Biochemist: A methionine sits amid the binding site of our target, a flavodoxin-like domain-containing protein from Lachnospiraceae.

The target sequence is: MWKEILIMATLVIYFSQTGTTKAAAEKISELKKADLVEIKPKRPYEMSYGKTVLTSMKEILTKARPELAMEIPDVQKYARLLSGFPVWCGAAPNVVLTLLDALDLNGKHAAVFTTSGATKPAKLAVKLKKMYPEARWHKPLNANGMTEEEIRNWM

The starting minibinder, 93 residues long, is: GRREEALEALREYLGPEKAEILFDAAFEYDAELRARGIPREEREELVVEVLEEVFAELADDPEARRKPRKSRRLYRRIFEVLEEEADRREREQ

Computed backbone of the complex, before any changes:
Amino acid sequence: MWKEILIMATLVIYFSQTGTTKAAAEKISELKKADLVEIKPKRPYEMSYGKTVLTSMKEILTKARPELAMEIPDVQKYARLLSGFPVWCGAAPNVVLTLLDALDLNGKHAAVFTTSGATKPAKLAVKLKKMYPEARWHKPLNANGMTEEEIRNWM
Amino acid sequence: GRREEALEALREYLGPEKAEILFDAAFEYDAELRARGIPREEREELVVEVLEEVFAELADDPEARRKPRKSRRLYRRIFEVLEEEADRREREQ
Repeated sequence: MWKEILIMATLVIYFSQTGTTKAAAEKISELKKADLVEIKPKRPYEMSYGKTVLTSMKEILTKARPELAMEIPDVQKYARLLSGFPVWCGAAPNVVLTLLDALDLNGKHAAVFTTSGATKPAKLAVKLKKMYPEARWHKPLNANGMTEEEIRNWM
Repeated sequence: GRREEALEALREYLGPEKAEILFDAAFEYDAELRARGIPREEREELVVEVLEEVFAELADDPEARRKPRKSRRLYRRIFEVLEEEADRREREQ
């Protein structure tokens, strides 16, 4: 009972285009003893960097919600939700928002970890808190070059 | 000045919210190209090309109240503003 109370049930969800975010998610999942779910878009993004940027800008400007190619996980048993993605055009890829829209985030401890991109995670976290105010948002983790100590001290 | 003209054109065609979104997205794209070591001349071509395609998409939007003006001259001026903003942020560090 005591050890179970000290270990929050944790889900890591992530979207990865090139494998970088997948590697970060696997490491975080290992150290946090979390379950791990990949966000799979129904229409895969183009591998070309320029095409990915164009698609991302259009999705942001139109507030698109690309369809998923996976079932929505039941998050009822998790107290903590960690969401990982590359930063594209200063934002989370909209396919991540499709999944977050579908999850019951009420009362959950939430945070993001980010790869790629020049935008610092704090600006992105402010945007996410405005979109999903029902969650209890914590400081983001910049996963580029992160250490195990940084992961352990995060959340 | 040319900087103010380009920013106002973005706001006029897109409204302030979408203009900010597009500017921020273009800035991040240019910053990623810099991180990859892409020289300025090539970065300009790549950024202008993306802006051109985004504006083409906006011109086809049936809900648009005002069709965006297609102009590579405007897109090059936007790129100049992105570079000036990047330089400004670097000096403030």

Structural biologist: That is the target's Met57, on a helix facing the binder's second and third helices. All the structures and binding effects we discuss are computed predictions, not laboratory measurements.

Biochemist: What happens on changing the binder's aspartate 24 to glutamine?

Structural biologist: Predicted binding is weaker, so the starting design remains the current lead. Asp24, on the second helix, forms a salt bridge with the target's Lys123. Losing that charge pairing may be the cost, but the variant cannot be placed reliably, so its contacts are unknown.

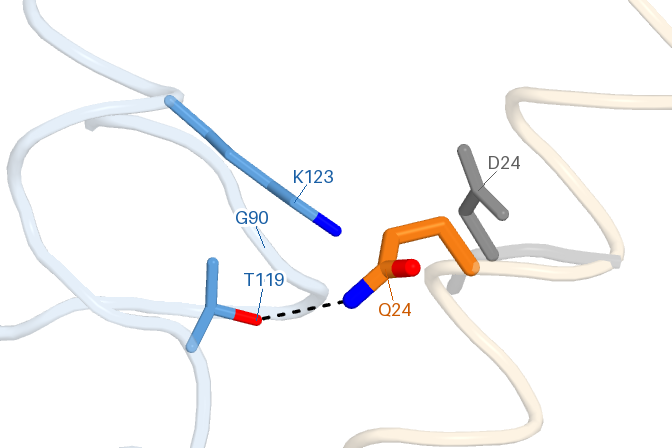
Aspartate 24 to glutamine, with the old side chain gray, the new one orange, and target residues Gly90, Thr119 and Lys123 blue. Throughout, dashed lines are the polar contacts of just the one model drawn; the text counts only contacts that most of the models share.

Biochemist: And next door, alanine 25 to leucine?

Structural biologist: The modelled interface improves greatly, and this becomes the current lead. Ala25 touches the target's Met57 and Cys89, whereas Leu25 lies against Met57 and Ile60. The binder's Ile21 gives up its own contact with Ile60. The larger side chain probably fills this hydrophobic patch more completely.

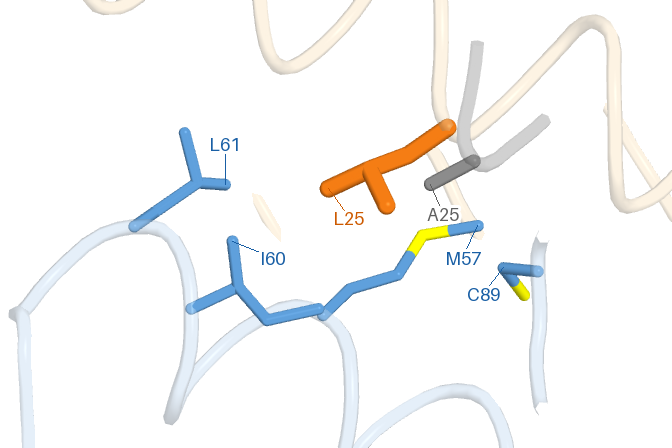
Alanine 25 to leucine, with target Met57, Ile60, Leu61 and Cys89.

Biochemist: What about glutamate 57 to aspartate together with proline 68 to alanine?

Structural biologist: Predicted affinity is higher, and both replacements carry forward. On the binder's third helix, the shorter Asp57 keeps glutamate's packing and salt bridge with the target's Lys58. Position 68, on the fourth helix, has no lasting target contact either way. The contacts don't explain the gain, and neither replacement can be credited alone.

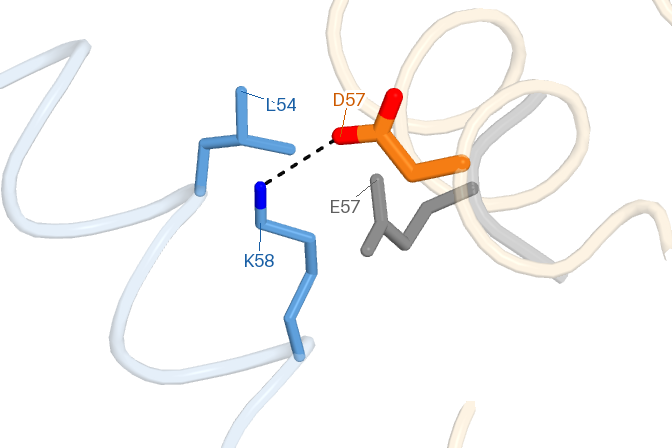
Glutamate 57 to aspartate, with target Leu54 and Lys58.

Biochemist: How does arginine 36 to leucine fare?

Structural biologist: This variant is predicted to bind much more weakly and is dropped. Arg36, on the second helix, rests against the target's Tyr49, which leucine only grazes. A shorter, branched side chain apparently lacks the reach to cover that ring.

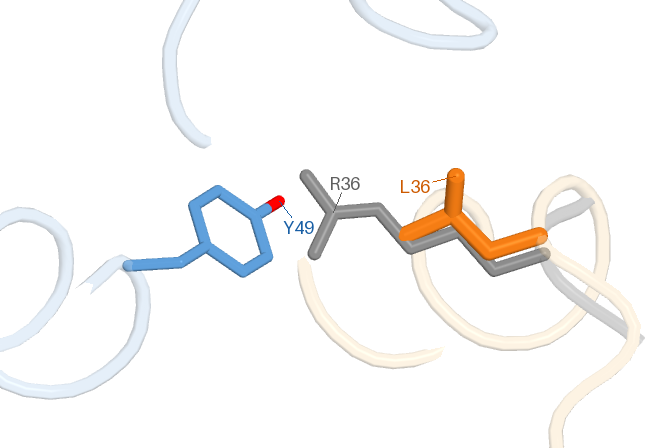
Arginine 36 to leucine, with target Tyr49.

Biochemist: And glutamate 28 to leucine?

Structural biologist: It is predicted to diminish binding, so the current lead stands. Glu28, on the second helix, lies against the target's loop residues Cys89 and Gly90 and hydrogen-bonds to Thr119. Leucine cannot make that bond and hardly meets the loop. The binder's Glu32 also loses hydrogen bonds to the target's Tyr49 and Cys89 backbone, suggesting that the disturbance spreads.

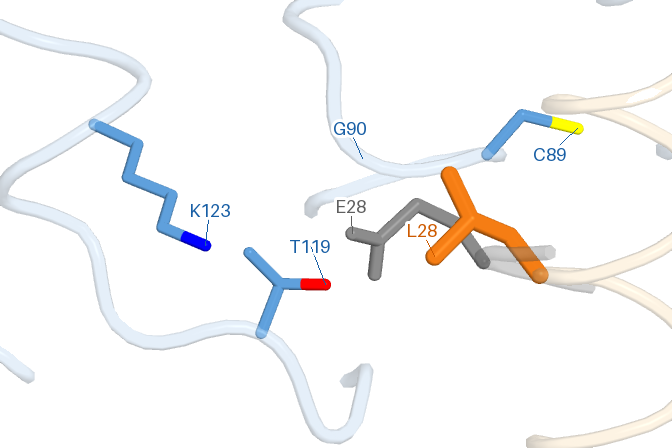
Glutamate 28 to leucine, with target Cys89, Gly90, Thr119 and Lys123.

Biochemist: What comes of arginine 36 to methionine with lysine 70 to threonine?

Structural biologist: Predicted affinity is about the same, and neither is kept. Met36 preserves arginine's contact with the target's Tyr49, while position 70, on the fourth helix, has no regular target partner before or after. A long, flexible chain may matter more than charge at 36, though the paired replacement leaves that uncertain.

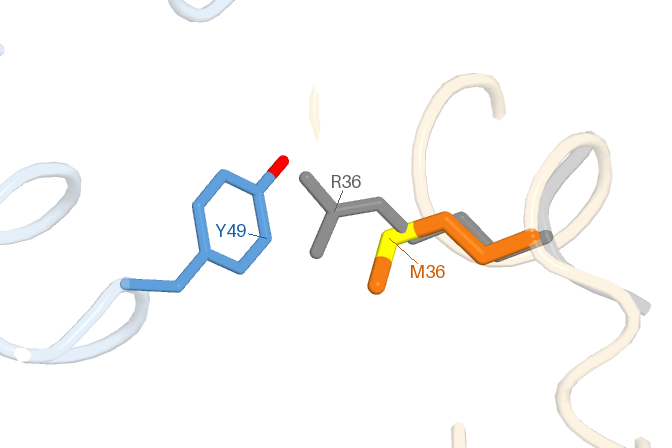
Arginine 36 to methionine, with target Tyr49.

Biochemist: How about glutamate 32 to leucine?

Structural biologist: The modelled interface deteriorates sharply, so glutamate stays. From the second helix, Glu32 hydrogen-bonds to the target's Tyr49 and the backbone of Cys89. Leucine still touches Tyr49 but can form neither bond. Hydrophobic contact seems a poor substitute where the target presents polar groups.

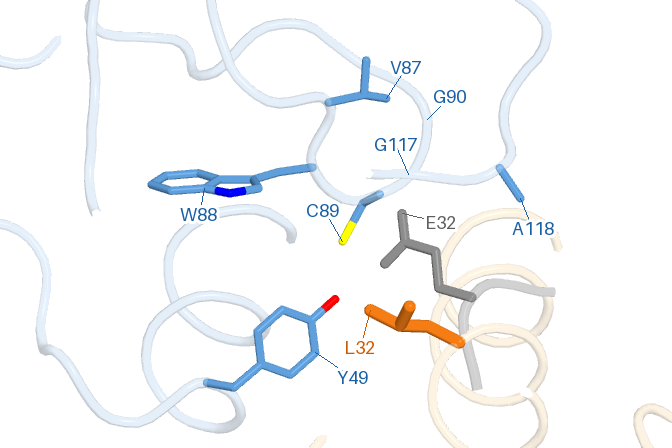
Glutamate 32 to leucine, with target residues including Tyr49, Cys89 and Gly90.

Biochemist: What does leucine 22 to asparagine do?

Structural biologist: Predicted binding is far weaker, and the variant is set aside. Leu22, on the second helix, sits against the target's Leu61, and so does asparagine. The contact survives, but a polar amide is presumably an unfavorable partner for a hydrocarbon side chain.

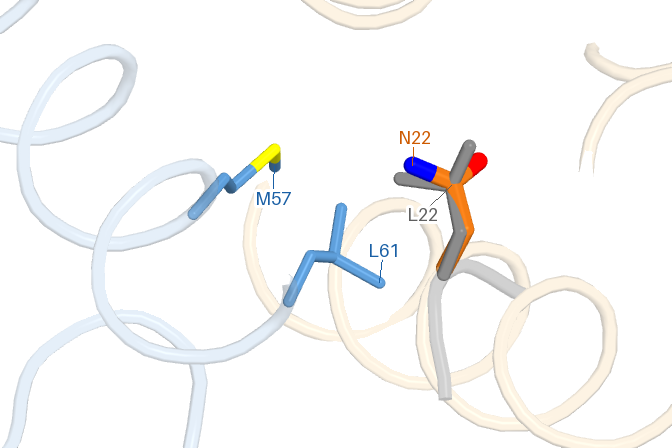
Leucine 22 to asparagine, with target Met57 and Leu61.

Biochemist: And glutamate 28 to arginine?

Structural biologist: Predicted affinity is lower, leaving the current lead in place. Arginine keeps the contact with the target's Cys89 but loses Gly90 and the Thr119 hydrogen bond. It also brings a positive charge near the target's Lys127. Repulsion may contribute, although leucine's result suggests that losing glutamate's contacts is costly in itself.

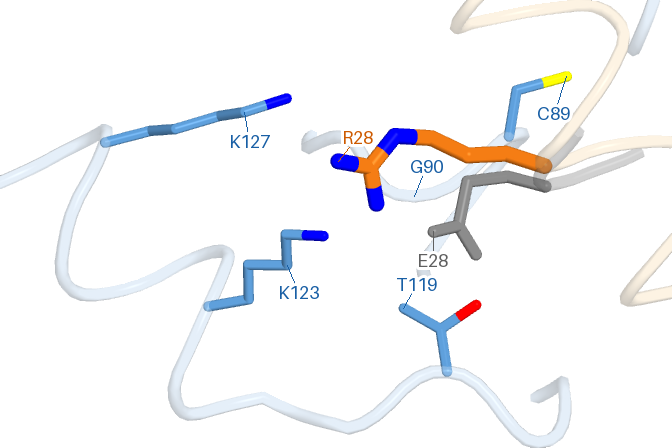
Glutamate 28 to arginine, with target Cys89, Gly90, Thr119, Lys123 and Lys127.

Biochemist: What about the binder's valine 54 to threonine?

Structural biologist: That is predicted to diminish binding greatly, so valine remains. Val54, on the third helix, nestles against the target's Met57, while threonine only brushes the target's Leu54, Met57 and Leu61. The two are similar in size and shape, so the likely problem is a hydroxyl replacing a methyl in hydrophobic surroundings.

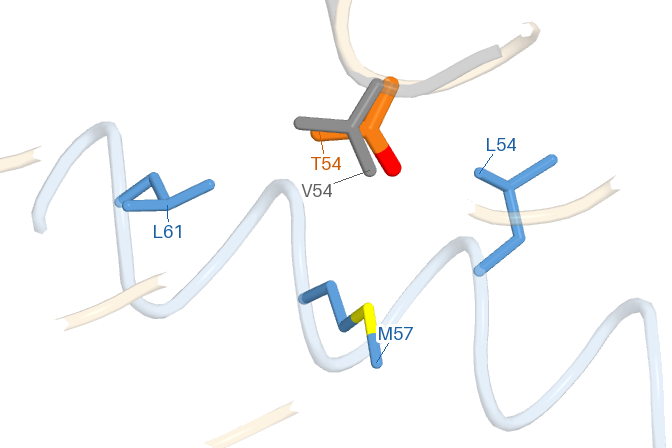
Valine 54 to threonine, with target Leu54, Met57 and Leu61.

Biochemist: How does arginine 36 to tyrosine compare?

Structural biologist: Predicted affinity is much lower than the current lead's, and arginine is retained. Both side chains contact the target's Tyr49, so contacts alone don't explain it. Taken with leucine and methionine, the result suggests that a slender, flexible chain fits here better than a branched or rigid one.

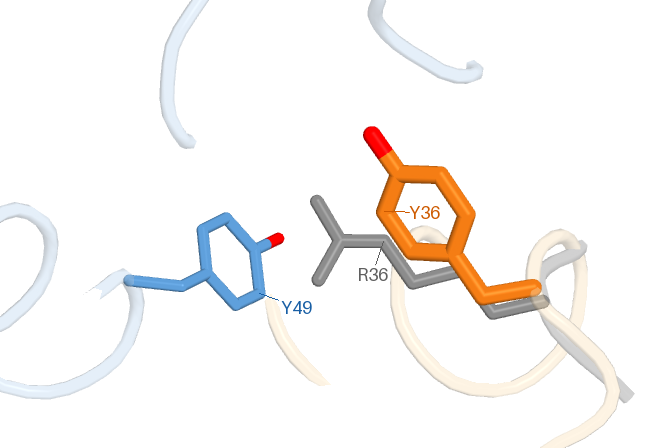
Arginine 36 to tyrosine, with target Tyr49.

Biochemist: And isoleucine 21 to phenylalanine?

Structural biologist: The variant is predicted to bind far more weakly and is discarded. Ile21, on the second helix, touches the target's Leu61. With phenylalanine, no dependable arrangement of the complex emerges, so crowding by the larger ring is only a guess.

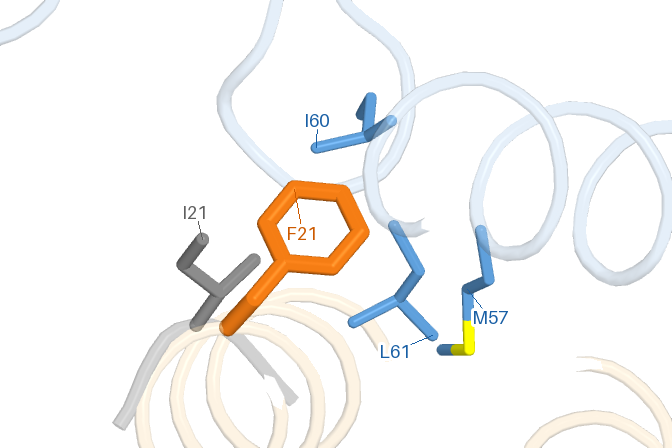
Isoleucine 21 to phenylalanine, overlaid on the earlier design's pose, with target Met57, Ile60 and Leu61.

Biochemist: What happens with isoleucine 78 to valine?

Structural biologist: Predicted binding is essentially unchanged, and the current lead stands. Neither side chain at this fourth-helix position consistently reaches the target, which fits with the loss of a carbon mattering little.

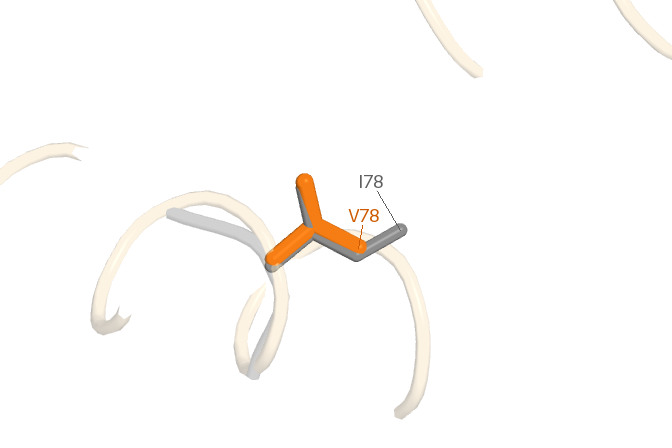
Isoleucine 78 to valine, with no target residue near enough to draw.

Biochemist: How about leucine 22 to valine?

Structural biologist: The modelled interface deteriorates greatly, so leucine stays. Valine still meets the target's Leu61, but a salt bridge between the binder's Glu17 and the target's Lys63 disappears. Alongside asparagine, this suggests that the position needs leucine's length and shape as well as its hydrophobicity.

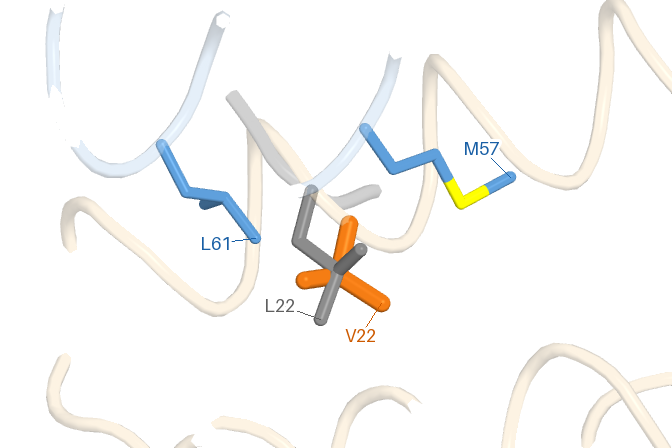
Leucine 22 to valine, with target Met57 and Leu61.

Biochemist: And phenylalanine 55 to valine?

Structural biologist: This variant is predicted to bind more tightly and becomes the current lead. Neither residue at this third-helix position makes sustained contact with the target, so the contacts offer no explanation. Perhaps the smaller side chain lets the binder's helices settle differently.

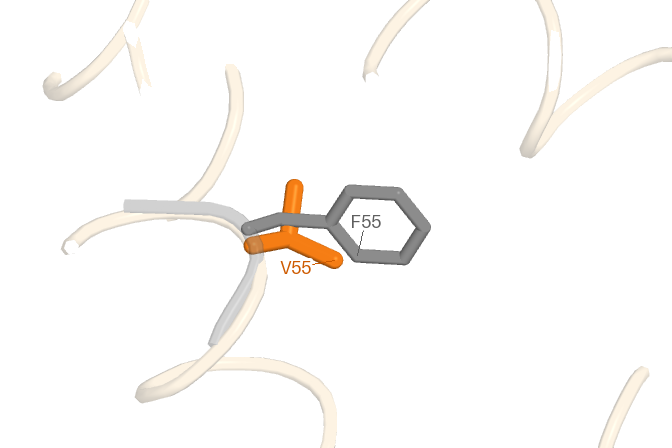
Phenylalanine 55 to valine, with no target residue near enough to draw.

Biochemist: What about glutamate 28 to leucine combined with glutamate 53 to methionine?

Structural biologist: Predicted binding is weaker, and neither is adopted. On the third helix, Met53 touches the target's Leu54, as glutamate does. Leu28 only skims the target's Cys89, Gly90 and Thr119, whereas Glu28 sits against the first two, and the binder's Glu32 again loses its bond to the Cys89 backbone. The resemblance to Leu28 alone points to that replacement, but methionine's own effect isn't isolated.

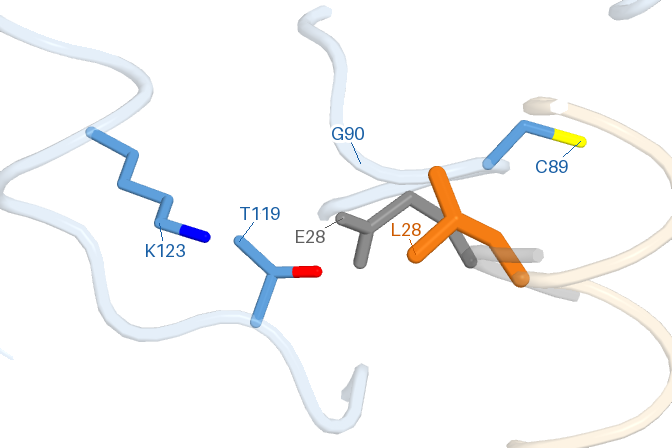
Glutamate 28 to leucine, with target Cys89, Gly90, Thr119 and Lys123.

Biochemist: Which design comes out best overall?

Structural biologist: The one carrying alanine 25 to leucine, phenylalanine 55 to valine, glutamate 57 to aspartate and proline 68 to alanine. Its predicted binding is far stronger than the starting design's, and its interface is modelled with confidence.

Its sequence is: GRREEALEALREYLGPEKAEILFDLAFEYDAELRARGIPREEREELVVEVLEEVVADLADDPEARRKARKSRRLYRRIFEVLEEEADRREREQ

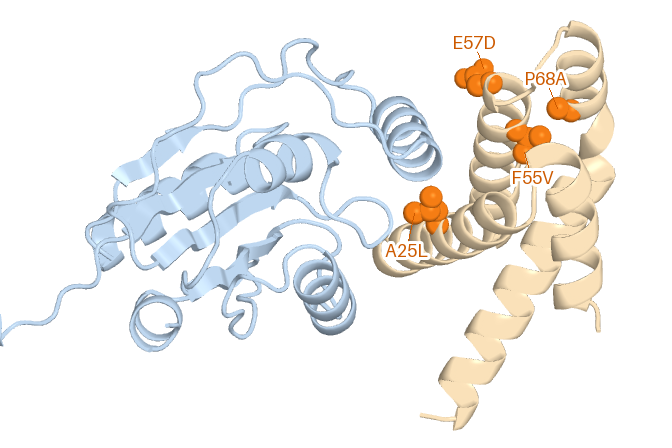
The whole final complex, with the target pale blue, the binder pale orange, and side chains that differ from the start as orange spheres.

Biochemist: So what does this target want from a binder?

Structural biologist: The predictions favor closely fitted hydrophobic side chains over the target's Met57, Ile60 and Leu61, supplied by the binder's Ile21, Leu22, Leu25 and Val54. The binder's Tyr29, Val50 and Leu58 extend that surface, though no variant probes them.

Around it, they favor glutamate at binder position 32, hydrogen-bonding to the target's Tyr49 and the backbone of Cys89 and Gly90, and glutamate at 28 against the same loop. A long, flexible side chain suits binder position 36 beside Tyr49, and an acid at 57 pairs with the target's Lys58.

They disfavor polar replacements at binder positions 22 and 54, a shorter chain at 22, phenylalanine at 21, leucine or tyrosine at 36, and giving up the acids at 24, 28 or 32.